# Design review of a nanobody against a DUF721 protein

A glutamate sits among leucines, valines and isoleucines on a mostly helical face of the target, a DUF721 domain-containing protein from Bacteroidota.

Target sequence: MVIRRTTTRSLGDIIEEFLTDTGLQKRLKEREIVAQWDDIVGKLVSRTTQSVHIRDRKLFVTIRSSVVKNELNLIREGLMQEINRRAGYQIIDEIIIR

Starting nanobody: DVQLQASGGGSVQAGGSLRLSCVASQNIFDTSFSGWYRQVPGSQRERVALIFGGLSIYAGSVEGRFTISRDNAKNSIYLQMNNLKPEDSAVYYCRATGDTVYWGQGTQVTVSS

This is the structural model for those sequences.
Amino acid sequence: MVIRRTTTRSLGDIIEEFLTDTGLQKRLKEREIVAQWDDIVGKLVSRTTQSVHIRDRKLFVTIRSSVVKNELNLIREGLMQEINRRAGYQIIDEIIIR
Amino acid sequence: DVQLQASGGGSVQAGGSLRLSCVASQNIFDTSFSGWYRQVPGSQRERVALIFGGLSIYAGSVEGRFTISRDNAKNSIYLQMNNLKPEDSAVYYCRATGDTVYWGQGTQVTVSS
Repeated sequence: MVIRRTTTRSLGDIIEEFLTDTGLQKRLKEREIVAQWDDIVGKLVSRTTQSVHIRDRKLFVTIRSSVVKNELNLIREGLMQEINRRAGYQIIDEIIIR
Repeated sequence: DVQLQASGGGSVQAGGSLRLSCVASQNIFDTSFSGWYRQVPGSQRERVALIFGGLSIYAGSVEGRFTISRDNAKNSIYLQMNNLKPEDSAVYYCRATGDTVYWGQGTQVTVSS
């Protein structure tokens, strides 16, 4: 005799499955991480940042100041590790500073 | 203009500890790349430790022995140096990047065997 149980899916379960299927959860996480840029890098870097976005597992950052750009290049690996730590997984594998 | 003042150098025997302090005339360390560099006569300055936002980075030769920290309320950064070795003897400089690069004056650290 086989005992069978039926599990009812919540609205939250259905919505989460939909978000995963369409890649929206990935894009929401990317947006969340980009929104944390100011907290991650502090006021000086934030003030000199023209743009920041994630595409194809790369963080693209455009910096007005050559001094700040050079300093960011020195810590690129540590910065990437912190971004991935905040995301909870490896959301990026490269930082491109322009 | 921002001025940095380093202190805390001195003479110590191998295995000992020192704590360096660097005080800024303005609130700069919470918005900047900040760190400690050292120089032995005849050599270029080398980066010892860097603090940036929530990140700290160390030279391999000092990792596990030195700790950089920041106190934004006191406009200060520190370098706690433990288990000092004769090869750590150098003039230590603090540095901060604001609108330009600022250097403190050196403070001598001498570690004897």

All structures and outcomes described here were computed from models of the binding interface, and none was measured. Numbering is sequential along each chain rather than by an antibody scheme. Each round made substitutions in the running best, initially the starting nanobody, which could not be placed reliably on the target.

Round 1. F33H replaced a CDR1 phenylalanine, whose contacts were unknown, with a more polar ring. It was predicted to impair binding and was dropped. The variant had no dependable placement either, so contacts could not explain the loss.

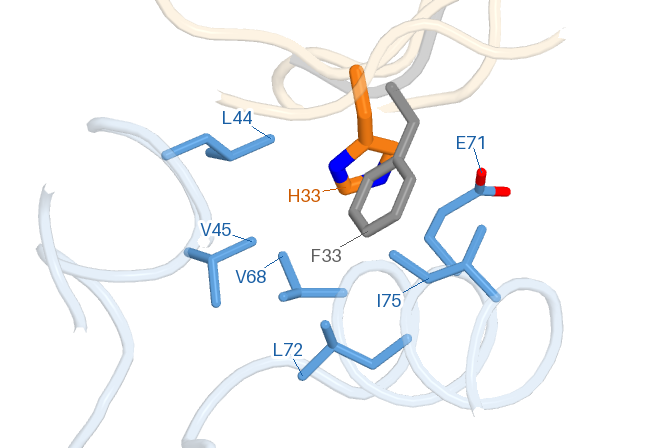
F33H near target L44, V45, V68, E71, L72 and I75, with the old side chain gray, the new one orange and target residues blue. Throughout, dashed lines are the polar contacts of just the one model drawn; the text follows the consensus of the predictions, so the two can differ.

Round 2. G98F added an aromatic side chain at a CDR3 glycine with no established partners. Predicted binding stayed about the same, and the starting design remained the running best. The ring only grazed target L44 and R47, probably too lightly to matter.

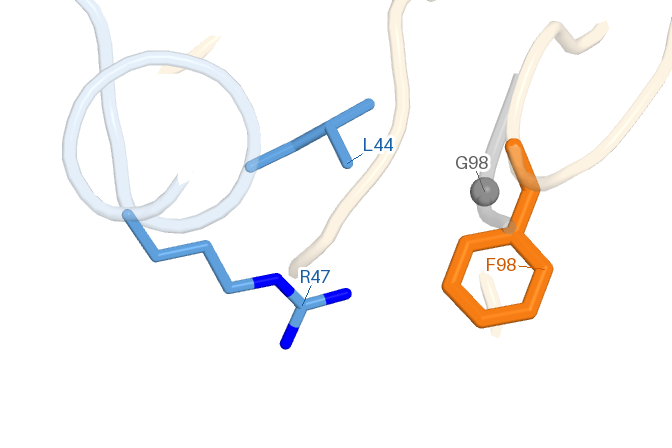
G98F beside target L44 and R47.

Round 3. G53L in CDR2 came with T97K in CDR3, both at positions with unknown contacts. The pair was predicted to impair binding and was set aside. Its placement was too uncertain to suggest a cause.

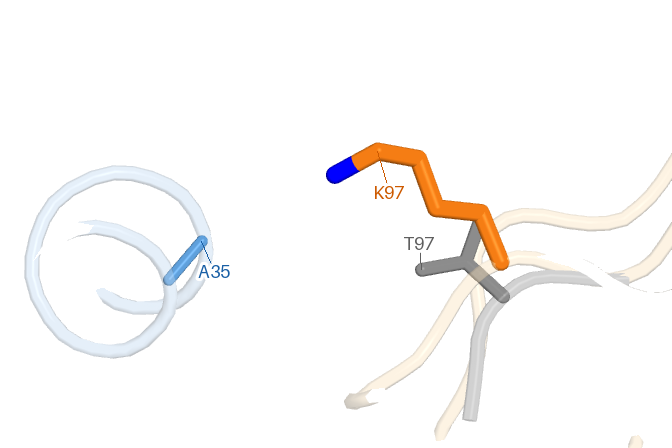
T97K near target A35, with the old binder laid onto the new pose.

Round 4. I57M exchanged a CDR2 isoleucine, also without known partners, for methionine. This was predicted to improve binding and became the running best. The nanobody now had a defined pose, with M57 resting against target I75 and G78. A side chain that does not branch next to the backbone may have fitted more easily over the shallow surface at that glycine.

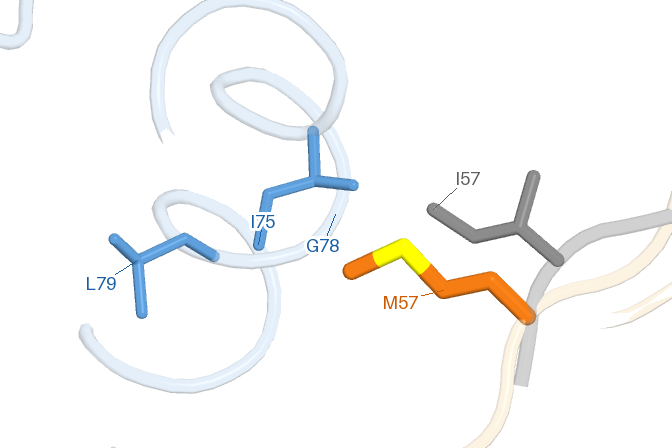
I57M with target I75, G78 and L79.

Round 5. G54A added a methyl group to a CDR2 glycine that brushed target D39 and I40. Modelled binding hardly changed, so glycine stayed. A54 formed a backbone-to-backbone hydrogen bond with target I40, which brought no evident net benefit.

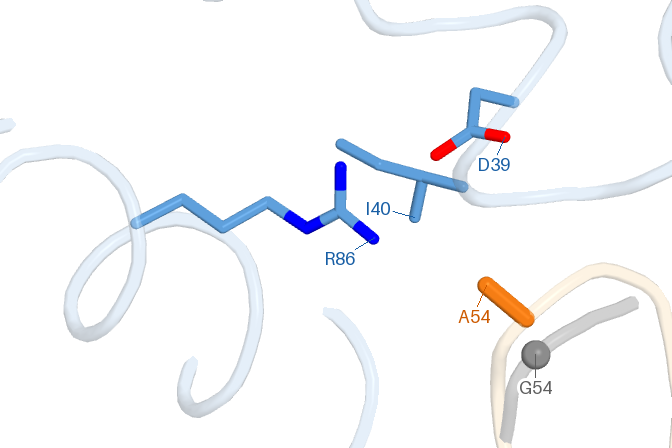
G54A with target D39, I40 and R86.

Round 6. F33S removed a ring that lay against target L44, V45, V68, E71 and L72. The substitution was predicted to impair binding and was not kept. The pose became uncertain again, suggesting that this version of the nanobody relied on the ring as a hydrophobic anchor.

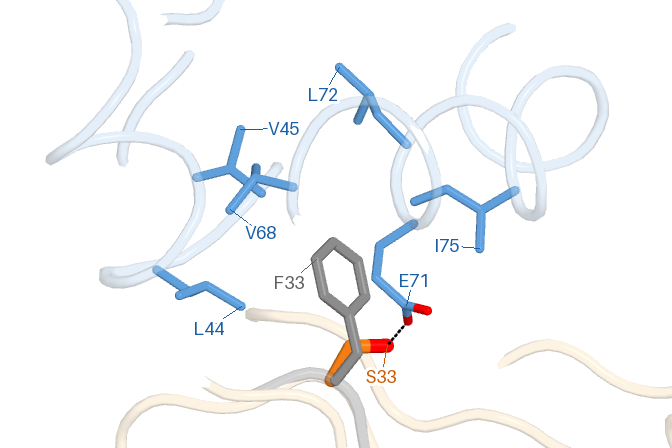
F33S with target L44, V45, V68, E71, L72 and I75.

Round 7. F52L and T97A shrank a CDR2 residue touching target V41 and I75 and a CDR3 residue touching target E71. Together they were predicted to improve binding greatly, and both were carried forward. L52 met target V41 and V45, while A97 still touched target E71. Binder G54 gained a backbone hydrogen bond to target I40, and binder L55 reached target L79. Smaller side chains may have let CDR2 settle closer, though neither substitution was tested alone.

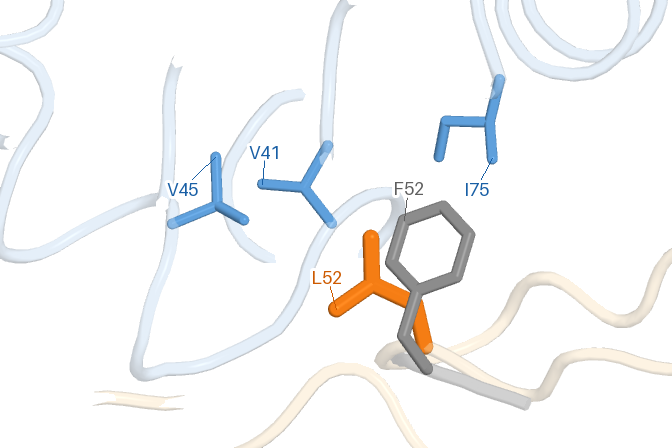
F52L with target V41, V45 and I75.

Round 8. F33L replaced the ring covering target L44, V45, V68, E71 and L72, while L50Y enlarged a CDR2 leucine touching target I75. Predicted binding was severely impaired, and the pair was dropped. L33 retained only target E71, and Y50 stayed on target I75. Binder R47 gained target L74, but the backbone bond from binder G54 disappeared. Lost packing at position 33, crowding by the tyrosine, or both could have unseated CDR2.

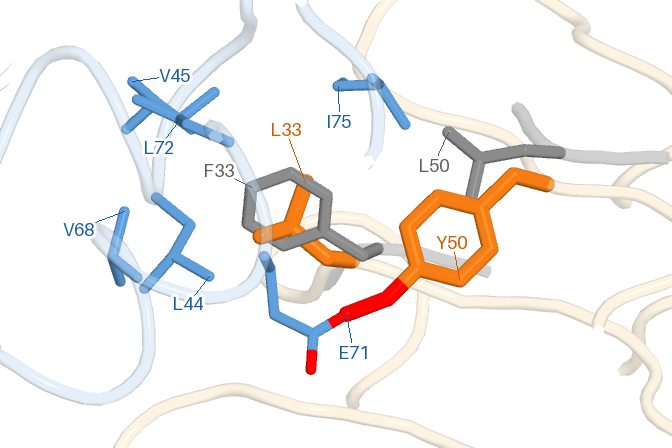
F33L and L50Y with target L44, V45, V68, E71, L72 and I75.

Round 9. F33S again removed the ring from target L44, V45, V68, E71 and L72, now in a binder carrying L52 and A97. This time it was predicted to improve binding and joined the running best. S33 touched and hydrogen-bonded to target E71. Binder T31 gained target R47, and binder R47 and L50 gained target L74, while binder L52 and M57 left target V41 and G78, respectively. The substitutions of round 7 had probably made the ring dispensable, allowing a small hydroxyl side chain to serve the glutamate.

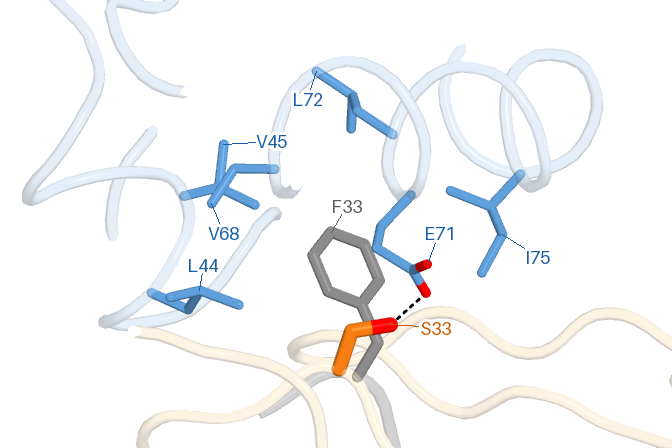
F33S with target L44, V45, V68, E71, L72 and I75.

Round 10. S33R and R95L changed two partners of target E71: the hydrogen-bonding serine and a CDR3 arginine that formed a salt bridge with it. The combination was predicted to impair binding heavily and was discarded. No reliable pose remained. An arginine in CDR1 apparently could not replace the original arrangement, although the two effects could not be separated.

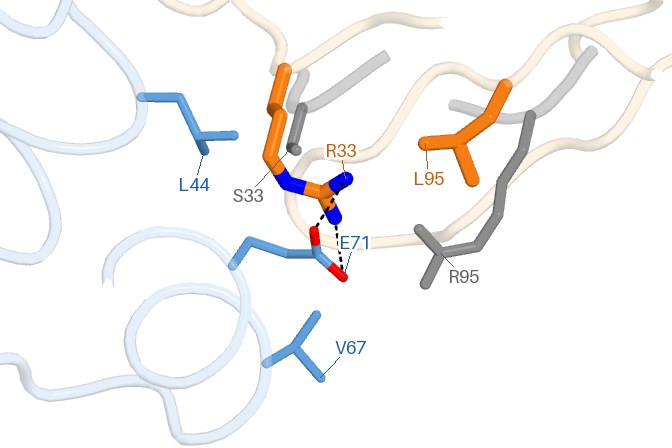
S33R and R95L with target L44, V67 and E71.

Round 11. G54A and G98A altered two glycines, the first bonded through its backbone to target I40 and the second skimming target L44 and V67. Predicted binding was essentially unchanged, and both glycines stayed. A54 kept the bond and added packing against target I40, while A98 remained peripheral. Binder T31 lost target R47 and binder L52 lost target E71, perhaps offsetting that gain.

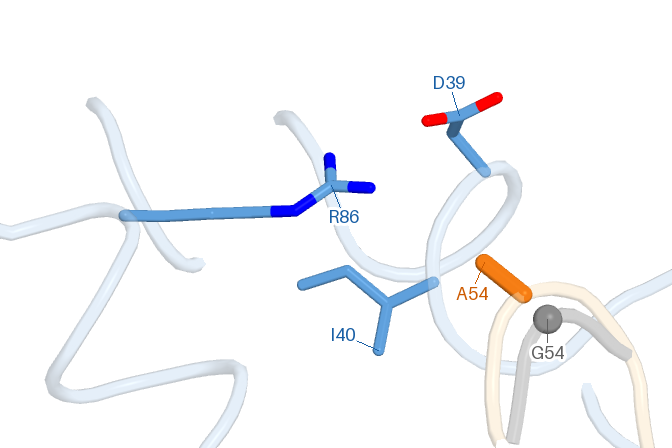
G54A beside target D39, I40 and R86.

Round 12. T31P, L50M and S56E were made together. T31 had leaned on target K43 and R47, L50 had touched target L74, and S56 had just reached target I75. The set was predicted to impair binding and was not retained. P31 touched target K43 and L44, M50 spanned target L74 and I75, and E56 stayed marginal. Proline may have constrained CDR1, or the added charge may have been unfavorable, but the contacts singled out no cause.

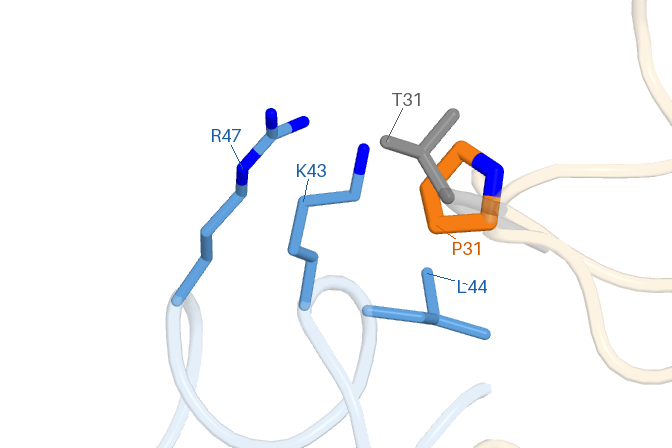
T31P with target K43, L44 and R47.

Round 13. M57L replaced the methionine resting on target I75. It made no appreciable difference to predicted binding, so methionine remained. L57 touched target L74 and I75, and probably served equally well because it too is hydrophobic and unbranched next to the backbone.

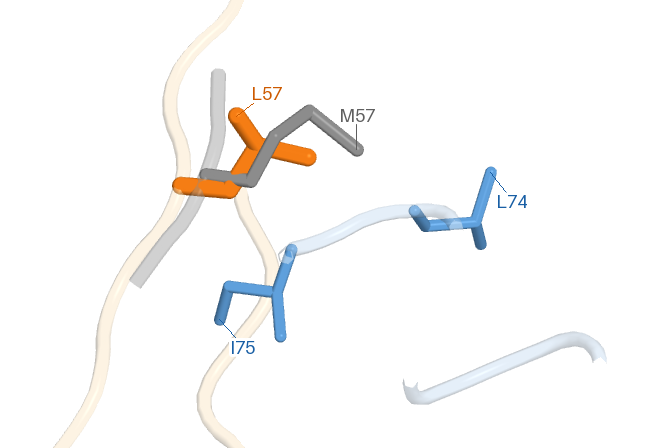
M57L with target L74 and I75.

Round 14. T31F put a ring in place of the threonine lying against target K43 and R47. Computed binding held about level, leaving the running best unchanged. F31 contacted only target K43, suggesting that this charged edge had room for a ring but little to offer it.

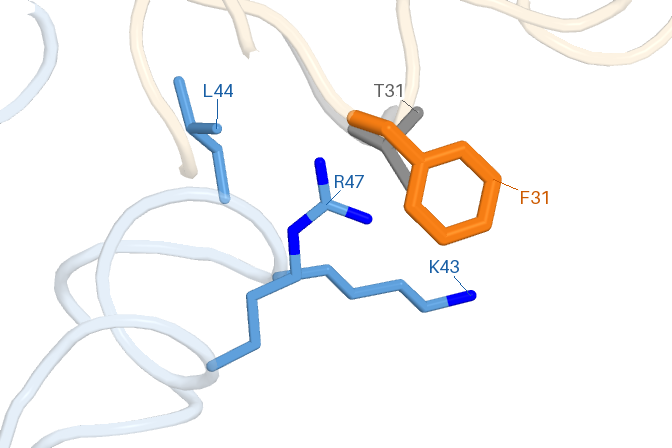
T31F with target K43, L44 and R47.

Round 15. S33Y, G53R and G98Q enlarged a residue in each CDR. S33 had hydrogen-bonded to target E71, G53 had brushed target I40, V41 and G42, and G98 had grazed target L44 and V67. A large impairment of binding was predicted, and none was kept. The nanobody could no longer be placed reliably, possibly because the added bulk prevented a close approach.

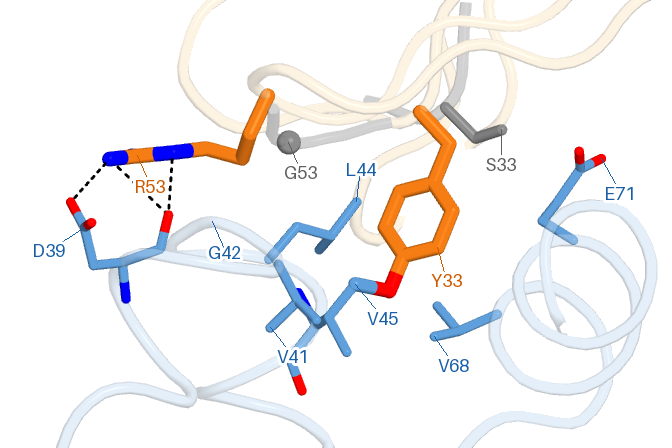
S33Y and G53R with target D39, V41, G42, L44, V45, V68 and E71.

Round 16. S33K alone replaced the serine bonded to target E71 with a positively charged residue. It was predicted to impair binding sharply, so serine stayed. The pose was again uncertain. Despite its complementary charge, lysine was probably too long for this spot, where binder R95 already paired with the glutamate.

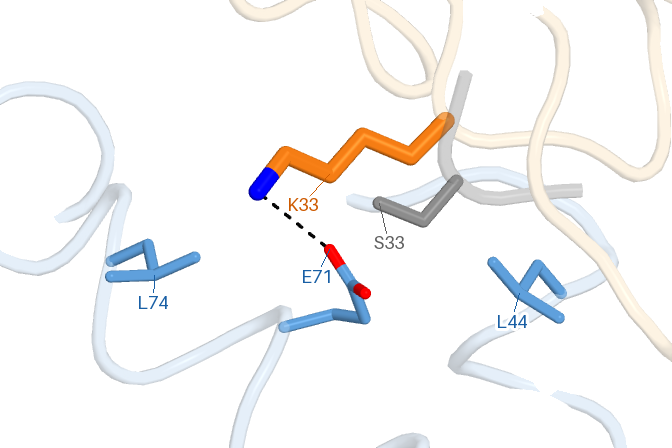
S33K with target L44, E71 and L74.

Round 17. S32I, S33A and L55V changed a serine grazing target L44, the serine bonded to target E71, and a leucine lying on target I75, L79 and E82. Predicted binding fell steeply, and the set was rejected. In a shifted pose, I32 met target L44, V45 and E71, A33 touched target E71 without a hydrogen bond, and V55 met target G78, L79 and E82. Binder D30 lost its salt bridge to target K43, and binder T31 left target K43 and R47. Disruption of CDR1 was a plausible cause, though no substitution was isolated.

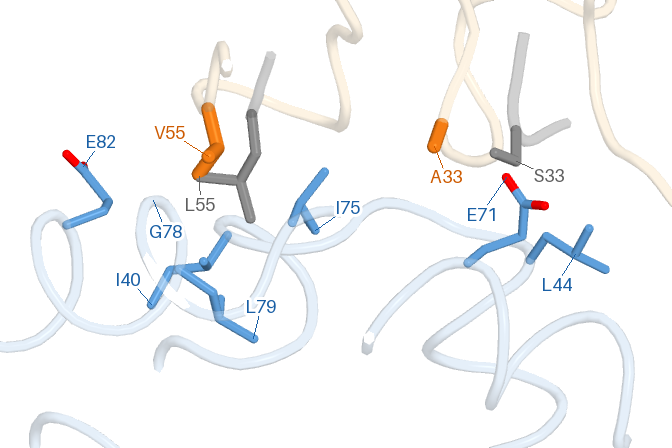
L55V and S33A with target I40, L44, E71, I75, G78, L79 and E82.

Round 18. L55V was combined with S56T and A97V. L55 had covered target I75, L79 and E82, while S56 had only brushed target I75, and A97 target L44 and V67. The three were predicted to improve binding and were carried forward. V55 kept the leucine's partners and added target G78, T56 grazed that same glycine, and V97 pressed against target E71. Binder D99 gained a salt bridge to target R47 as binder T31 left it, and binder L52 gained target L44. The benefit may have come from a closer joint fit of CDR2 and CDR3.

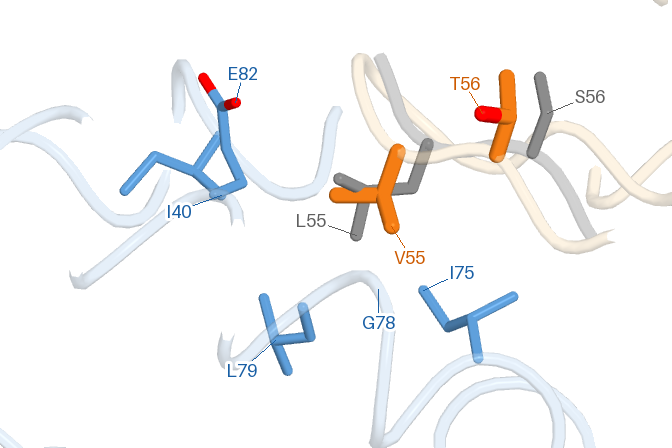
L55V and S56T with target I40, I75, G78, L79 and E82.

Round 19. S32D put a negative charge on the CDR1 serine that lightly touched target L44. It was predicted to impair binding greatly and was dropped. D32 still only grazed target L44, but binder L52 moved from target L44 to V41, and binder M57 lost target I75. A carboxylate may have been costly beside this hydrophobic surface, disturbing the neighboring loop.

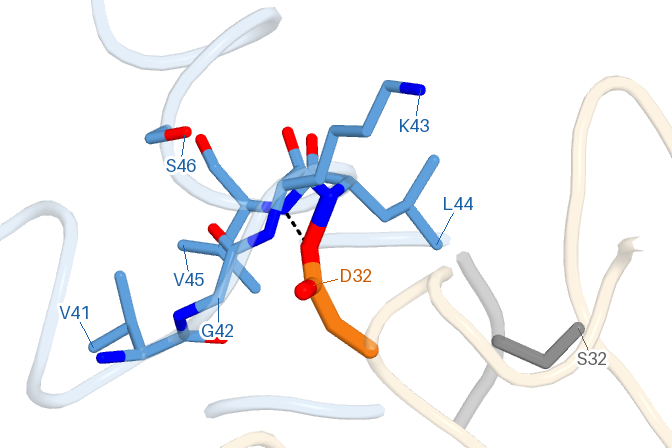
S32D with target V41, G42, K43, L44, V45 and S46.

The overall best was the design from round 18, carrying F33S, F52L, L55V, S56T, I57M and T97V. It was predicted to bind far better than the start, and its interface was modelled with confidence.

Final nanobody: DVQLQASGGGSVQAGGSLRLSCVASQNIFDTSSSGWYRQVPGSQRERVALILGGVTMYAGSVEGRFTISRDNAKNSIYLQMNNLKPEDSAVYYCRAVGDTVYWGQGTQVTVSS

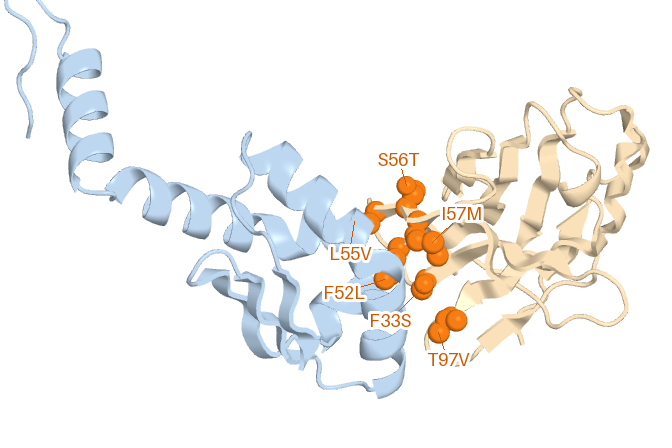
The final complex, with the target pale blue, the binder pale orange and side chains that differ from the start as orange spheres.

The predictions favored a binder that met target E71 with a hydrogen bond from S33, a salt bridge from R95 and packing from V97. Aliphatic side chains in CDR2 covered the surrounding helical surface: L52 lay on target L44, V45, E71, L72 and I75, L50 on target L74 and I75, and V55 on target I75, G78, L79 and E82. Methionine or leucine suited binder position 57, and framework R47 added contact with target L74. At the edges, binder G54 bonded to the backbone of target I40, while binder D30 and D99 paired with target K43 and R47, respectively.

The predictions disfavored lysine at binder position 33 and aspartate at 32, along with combinations that removed R95 or enlarged G53. Extra bulk at binder positions 31, 54 and 98 brought no gain. Serine at 33 was favored only once L52 and A97 were in place, so a substitution rejected early can deserve another test after its neighbors change.